Side-chain replacements in a nanobody against a helix-turn-helix regulator

A surface that mixes leucines with charged and polar residues poses a chemical problem: a binder must cover the nonpolar side chains without stranding their neighbours away from water. This site, formed by helices and loops of a Burkholderiaceae helix-turn-helix transcriptional regulator, presented such a mixture to a nanobody (VHH). All structures and binding effects described here were computed rather than measured.

Target sequence: MLLRKAFGLSVSSERKARNLTQAELAELANVHLSALSALERGLRPANMDTMETVSKALGVPLSILFRRAEDLLETNPSR

Starting nanobody: DVQLQASGGGSVQAGGSLRLSCVASQNISSFKLLGWYRQVPGSQRERVALIIRGKITLAGSVEGRFTISRDNAKNSIYLQMNNLKPEDSAVYYCRALNSSDYWGQGTQVTVSS

Folding the sequences together gives this model.
Amino acid sequence: MLLRKAFGLSVSSERKARNLTQAELAELANVHLSALSALERGLRPANMDTMETVSKALGVPLSILFRRAEDLLETNPSR
Amino acid sequence: DVQLQASGGGSVQAGGSLRLSCVASQNISSFKLLGWYRQVPGSQRERVALIIRGKITLAGSVEGRFTISRDNAKNSIYLQMNNLKPEDSAVYYCRALNSSDYWGQGTQVTVSS
């Protein structure tokens, strides 16, 4: 599993825990829905400003999102 | 610490109207998401009407019947519910979200046929 995929899963999990749709989180974060969807799916690299904006909209520190992403990588290594 | 007080619920016959109110203990302009959710026992809370950074979104099942509004001076949000149906019967919860997530204690709406 790539880091960007694991990070996207981390974001998706936290969003769902807060009972938010992607459209709602995108609106909260003032980002395009397509950008949030791509971030959560790990389709392309996200810049650090976007990651920070999404972290703030979720109310979850970026360090926590990355720690959870790294935990997923340890249990789901990629080639 | 933010407290939300929901009120205005009650019993009404189908076709009737109710107006729900939610008063916050502090300025609501700091919240990016304000809204109303409802829950029937045994189900998840479902979104009814939201204001997110000023944009209003309504659940499809209430569109044209329900209106959400806010009054910053009174630290309040409102849900005007018209043409009520028995399937609108639920506990209605208000929500205010910024970095922290706050919920009201709920107000019961019961619509009899």

Residues are numbered sequentially along each chain, not by an antibody scheme. In the starting model, the nanobody's framework Arg47 formed a salt bridge with target Glu24 and hydrogen-bonded to target Asn19, while its CDR loops lay against the surrounding surface. Each mutant was built on and compared with the reference, the best design up to that point.

Mutant 1. K32F+L50H+I52M ranked far worse than the starting design. In CDR2, Leu50 had rested against target Glu24, and Ile52 against target Glu24, Glu27 and Leu28; Lys32 in CDR1 only grazed target Leu28. The mutant could not be placed reliably. A polar ring and a longer, flexible chain may have fitted the target helix poorly.

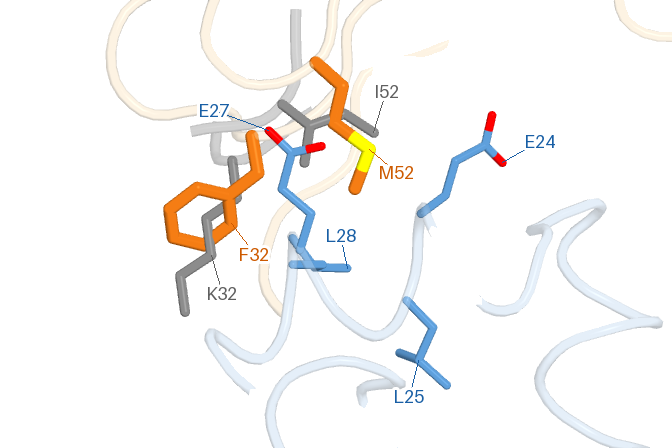
I52M and K32F near target Glu24, Leu25, Glu27 and Leu28, with old side chains gray, new ones orange and target residues blue. Each close-up shows one of several predicted models, with close polar atoms joined by dashes; the text follows the consensus of the predictions, so the two can differ.

Mutant 2. For G54E+L97F+S99G, predicted affinity was much higher. Leu97 in CDR3 had contacted only target Leu20, whereas Phe97 also reached target Arg18 and Leu28. Gly99 skimmed target Arg18, Ala57 and Leu58 as well as Gly59, which Ser99 had brushed. Position 54 made no lasting contact before or after. A broad ring spanning nonpolar surface was a plausible source of the gain, though it was not tested alone. This mutant became the reference.

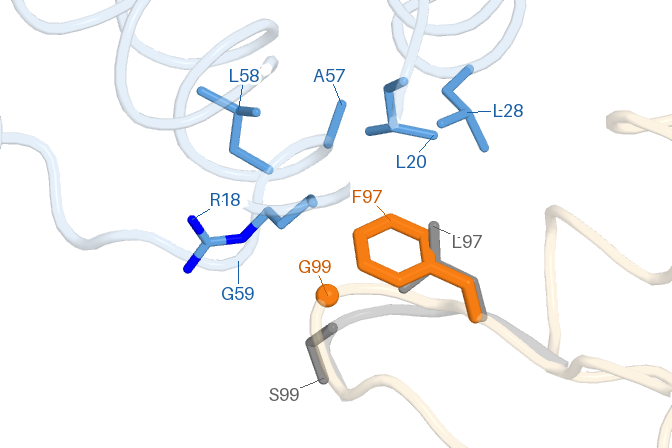
L97F and S99G with target Arg18, Leu20, Leu28, Ala57, Leu58 and Gly59.

Mutant 3. I52M+K55H+R95E was predicted to impair binding severely. Lys55 in CDR2 had lain against target Glu27, and Arg95 in CDR3 had hydrogen-bonded to the backbone of target Arg18. No dependable complex emerged. Glutamate cannot donate a hydrogen bond to a backbone carbonyl, and histidine offers less positive charge than lysine, so either could have contributed, as could Met52.

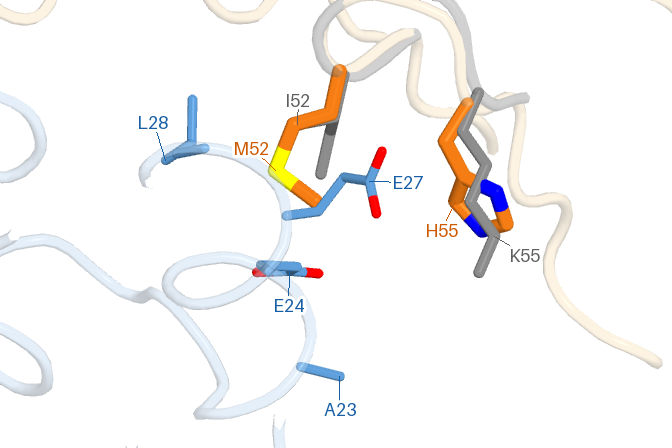
I52M and K55H, overlaid on the reference pose, near target Ala23, Glu24, Glu27 and Leu28.

Mutant 4. K32R+R95W was expected to be a much weaker binder. Its position on the target was uncertain. Arg32 preserved the charge at a marginal contact, so suspicion fell more on Trp95, whose rigid ring probably could not reproduce arginine's reach to the target backbone.

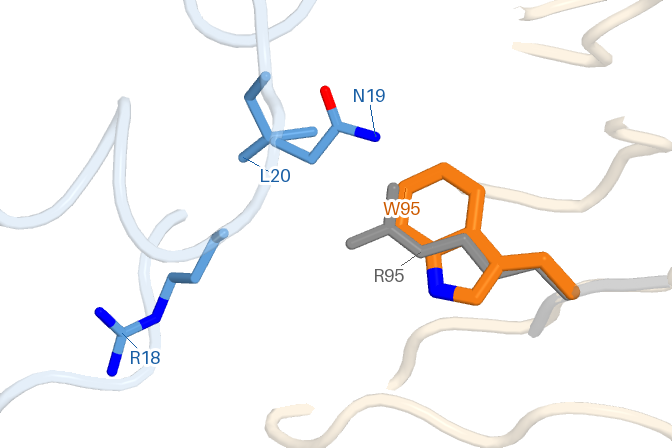
R95W, overlaid on the reference pose, beside target Arg18, Asn19 and Leu20.

Mutant 5. L33S+F97K was predicted to be strongly deleterious. Leu33 in CDR1 and Phe97 had both covered target Leu28, and without them no clear binding mode was found. Serine is small and polar and lysine is charged, so both were probably poor partners for a leucine.

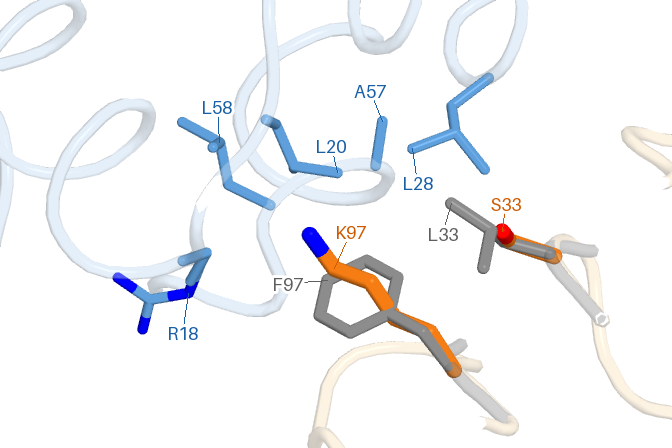
F97K and L33S, overlaid on the reference pose, with target Arg18, Leu20, Leu28, Ala57 and Leu58.

Mutant 6. With L50N+F97I, predicted affinity fell sharply. The model offered no trustworthy arrangement. Isoleucine remained hydrophobic but lacked the breadth of the ring that had spanned target Arg18, Leu20 and Leu28. Asparagine may also have been a poor substitute for leucine against the carbon chain of target Glu24.

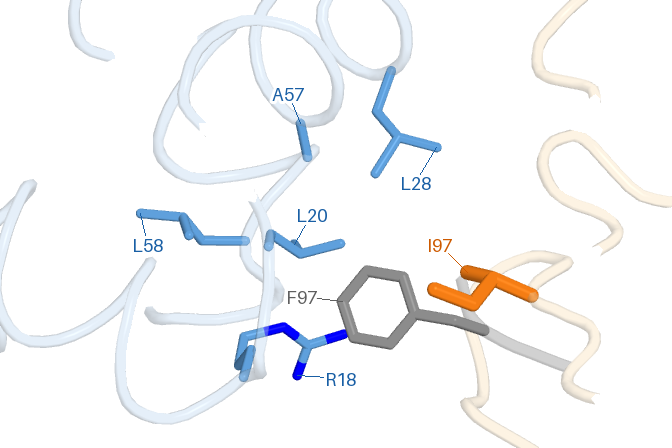
F97I with target Arg18, Leu20, Leu28, Ala57 and Leu58.

Mutant 7. I52M+R95Y+F97T ranked far below the reference. It altered the CDR2 contact with the target helix, the backbone hydrogen bond from Arg95 and the aromatic contact all at once. With the docking unresolved, their separate effects could not be distinguished.

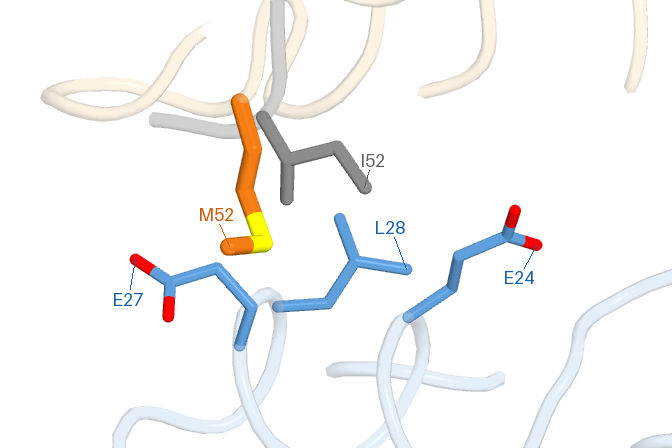
I52M, overlaid on the reference pose, against target Glu24, Glu27 and Leu28.

Mutant 8. L33T+R95G was predicted to weaken binding greatly. No reliable complex was obtained. Threonine offered target Leu28 less nonpolar surface than leucine had, and glycine had no side chain to extend toward target Arg18, so both contacts may have suffered.

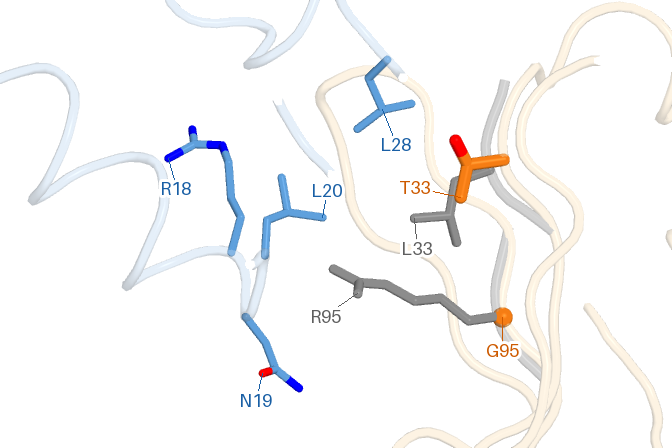
L33T and R95G, overlaid on the reference pose, near target Arg18, Asn19, Leu20 and Leu28.

Mutant 9. F97Y+G99N ranked much worse. Tyr97 kept the contact with target Leu28 and hydrogen-bonded to the backbone of target Ala57 and Leu58, but left target Arg18 and Leu20. Asn99 brushed target Lys56, Leu58 and Gly59. Nanobody Arg53 gained a hydrogen bond to the target Leu28 backbone while losing its packing against that residue and target Asn30. The new hydrogen bonds apparently did not repay the lost packing, perhaps because polar groups must shed water to form them.

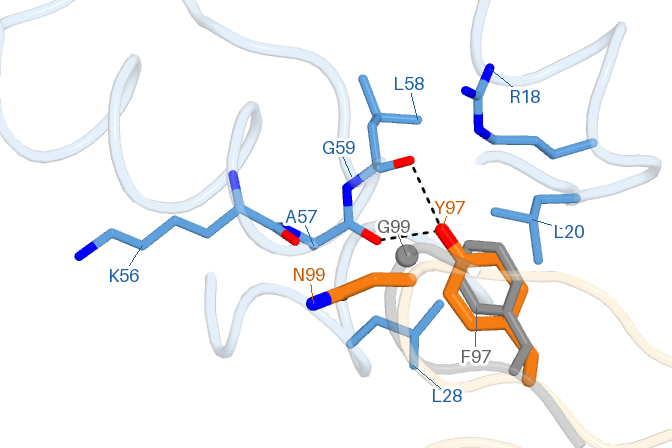
F97Y and G99N with target Arg18, Leu20, Leu28 and Lys56 through Gly59.

Mutant 10. A far weaker binder was expected from K32L+R95Y+F97I. Its placement was doubtful. Tyr95 and Ile97 had each appeared in a poorly ranked mutant already, and moving the aromatic ring from position 97 to 95 seemed no substitute for the reference arrangement. The effect of Leu32 was unclear.

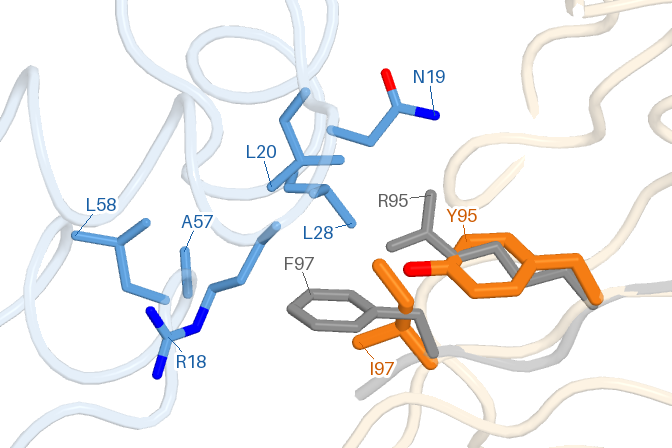
F97I and R95Y, overlaid on the reference pose, with target Arg18, Asn19, Leu20, Leu28, Ala57 and Leu58.

Mutant 11. L50A+I52V+F97S had much lower predicted affinity. Every replacement shrank a side chain that had lain against the target, and no convincing complex remained. The combined loss of nonpolar surface was a likely cause, though this did not show that each replacement was harmful.

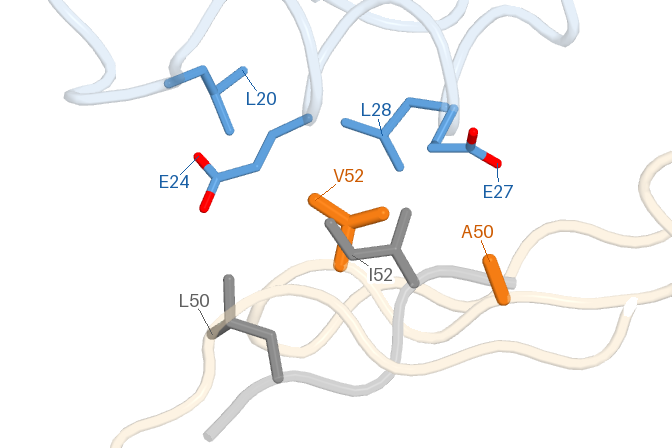
I52V and L50A near target Leu20, Glu24, Glu27 and Leu28.

Mutant 12. R95G+G99F was predicted to be highly deleterious. The nanobody could not be docked with any certainty. Besides removing the hydrogen-bonding side chain of Arg95, the mutant put a bulky ring where glycine had skimmed target Ala57 to Gly59, possibly crowding that approach.

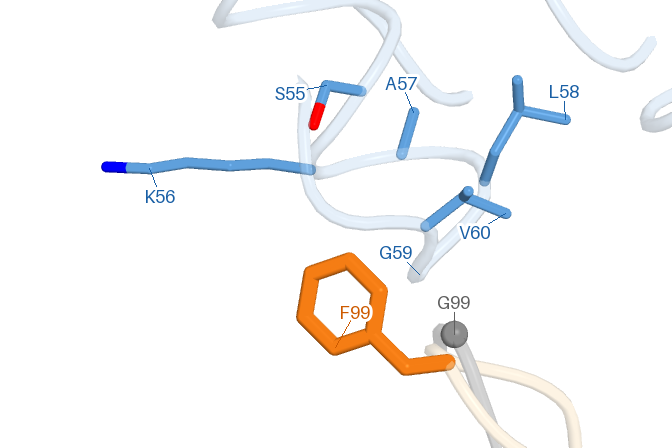
G99F, overlaid on the reference pose, beside target Ser55 through Val60.

Mutant 13. K32V+R53H was predicted to impair binding markedly. Arg53 in CDR2 had hydrogen-bonded to the backbone of target Glu27 and lain along target Leu28 and Asn30. The mutant's binding mode was undetermined. Histidine may have been too short to do both jobs, although Val32 could also have mattered.

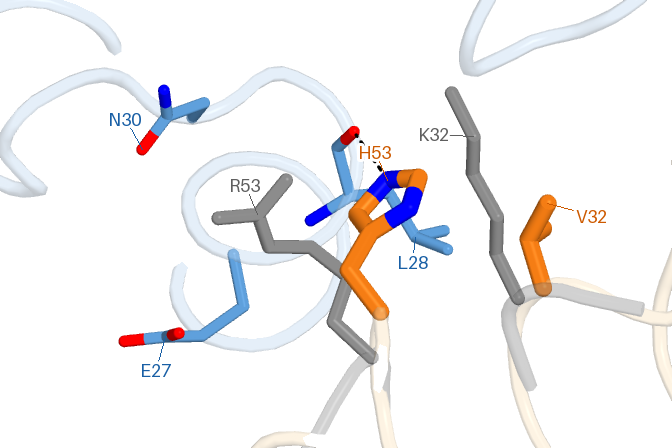
R53H and K32V with target Glu27, Leu28 and Asn30.

Mutant 14. L50A+R95S+F97Y also ranked far worse. Tyr97 had been compatible with a defined complex in mutant 9, but none was established here. Shortening the side chains that had met target Glu24 and Arg18 probably removed further support.

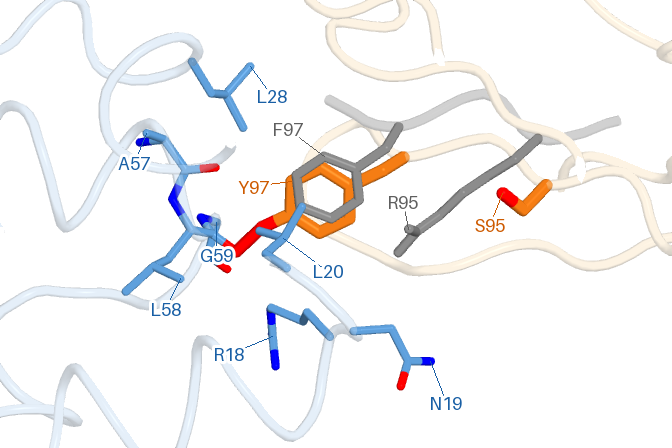
F97Y and R95S with target Arg18, Asn19, Leu20, Leu28, Ala57, Leu58 and Gly59.

Mutant 15. I52V+S100Y was predicted to improve binding. Val52 kept the contacts with target Glu27 and Leu28 but no longer reached target Glu24. Like the serine before it, Tyr100 in CDR3 had no persistent target contact, so these contacts did not explain the gain. Valine was evidently tolerated, which pointed to Ala50 and Ser97 as the likelier problems in mutant 11. This mutant became the reference.

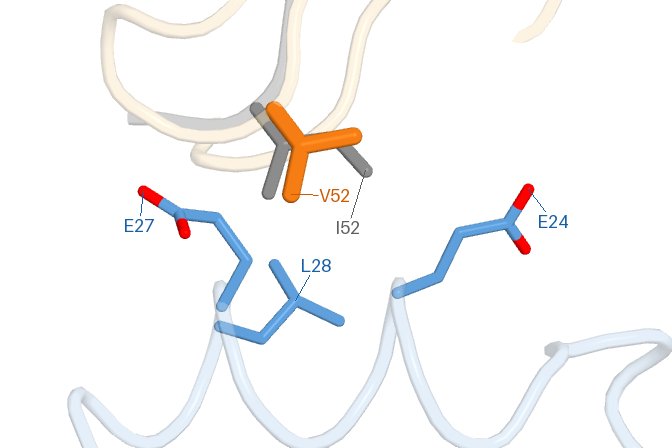
I52V against target Glu24, Glu27 and Leu28.

Mutant 16. For I28L+K32W+G99R, predicted affinity was far lower. The nanobody's Ile28 in CDR1 had made no consistent contact, and Lys32 and Gly99 only light ones, yet the mutant had no well-defined placement. Bulky tryptophan or arginine may have crowded the edge of the interface or reshaped the loops.

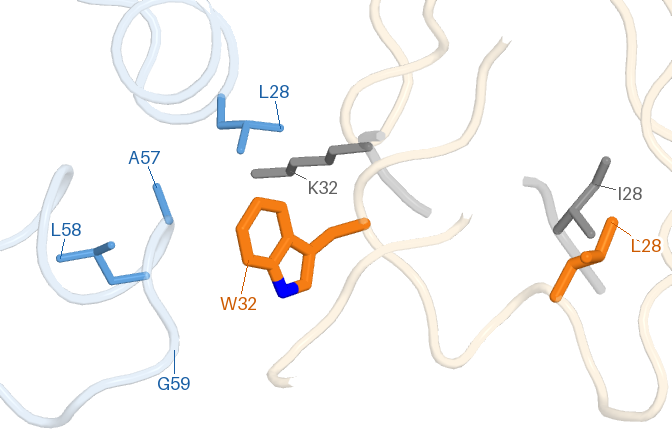
Nanobody K32W and I28L near target Leu28, Ala57, Leu58 and Gly59.

The best design overall was mutant 15, which carried I52V+G54E+L97F+S99G+S100Y. It ranked far better than the start, and its interface was predicted with confidence.

Final nanobody: DVQLQASGGGSVQAGGSLRLSCVASQNISSFKLLGWYRQVPGSQRERVALIVREKITLAGSVEGRFTISRDNAKNSIYLQMNNLKPEDSAVYYCRAFNGYDYWGQGTQVTVSS

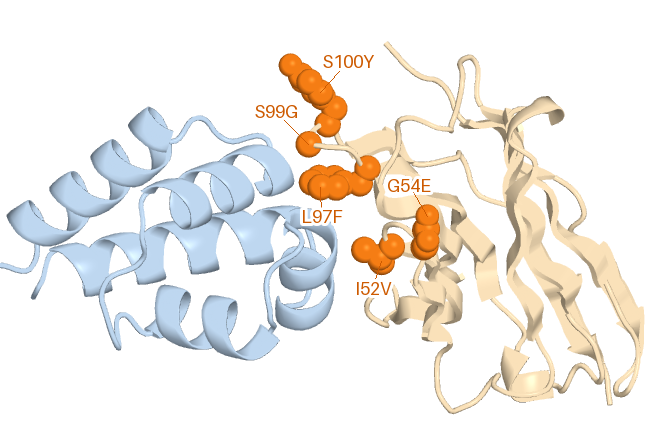
The final complex, with the target pale blue, the nanobody pale orange and side chains that differ from the start as orange spheres.

The predictions favored nonpolar cover for the target's leucines. In the final model, nanobody Phe97 spanned target Arg18, Leu20, Leu28 and Leu58, while Leu33 and Val52 also met target Leu28, and Leu50 rested against target Glu24. Long, basic side chains suited the surrounding polar groups: nanobody Arg47 paired with target Glu24 and Asn19, Arg53 and Lys55 met target Glu27, and Arg95 hydrogen-bonded to the backbone of target Arg18 and Asn19. Arg47 was never varied, and because replacements always came in groups, the individual preferences were inferences.

On that evidence, the predictions favored phenylalanine at nanobody position 97, leucine at 33 and 50, a compact branched side chain at 52, arginine at 53 and 95, lysine at 32 and 55, and glycine at 99. They argued against methionine at 52, bulk at 99, any tested substitute for Arg95, and trading nonpolar packing for extra hydrogen bonds.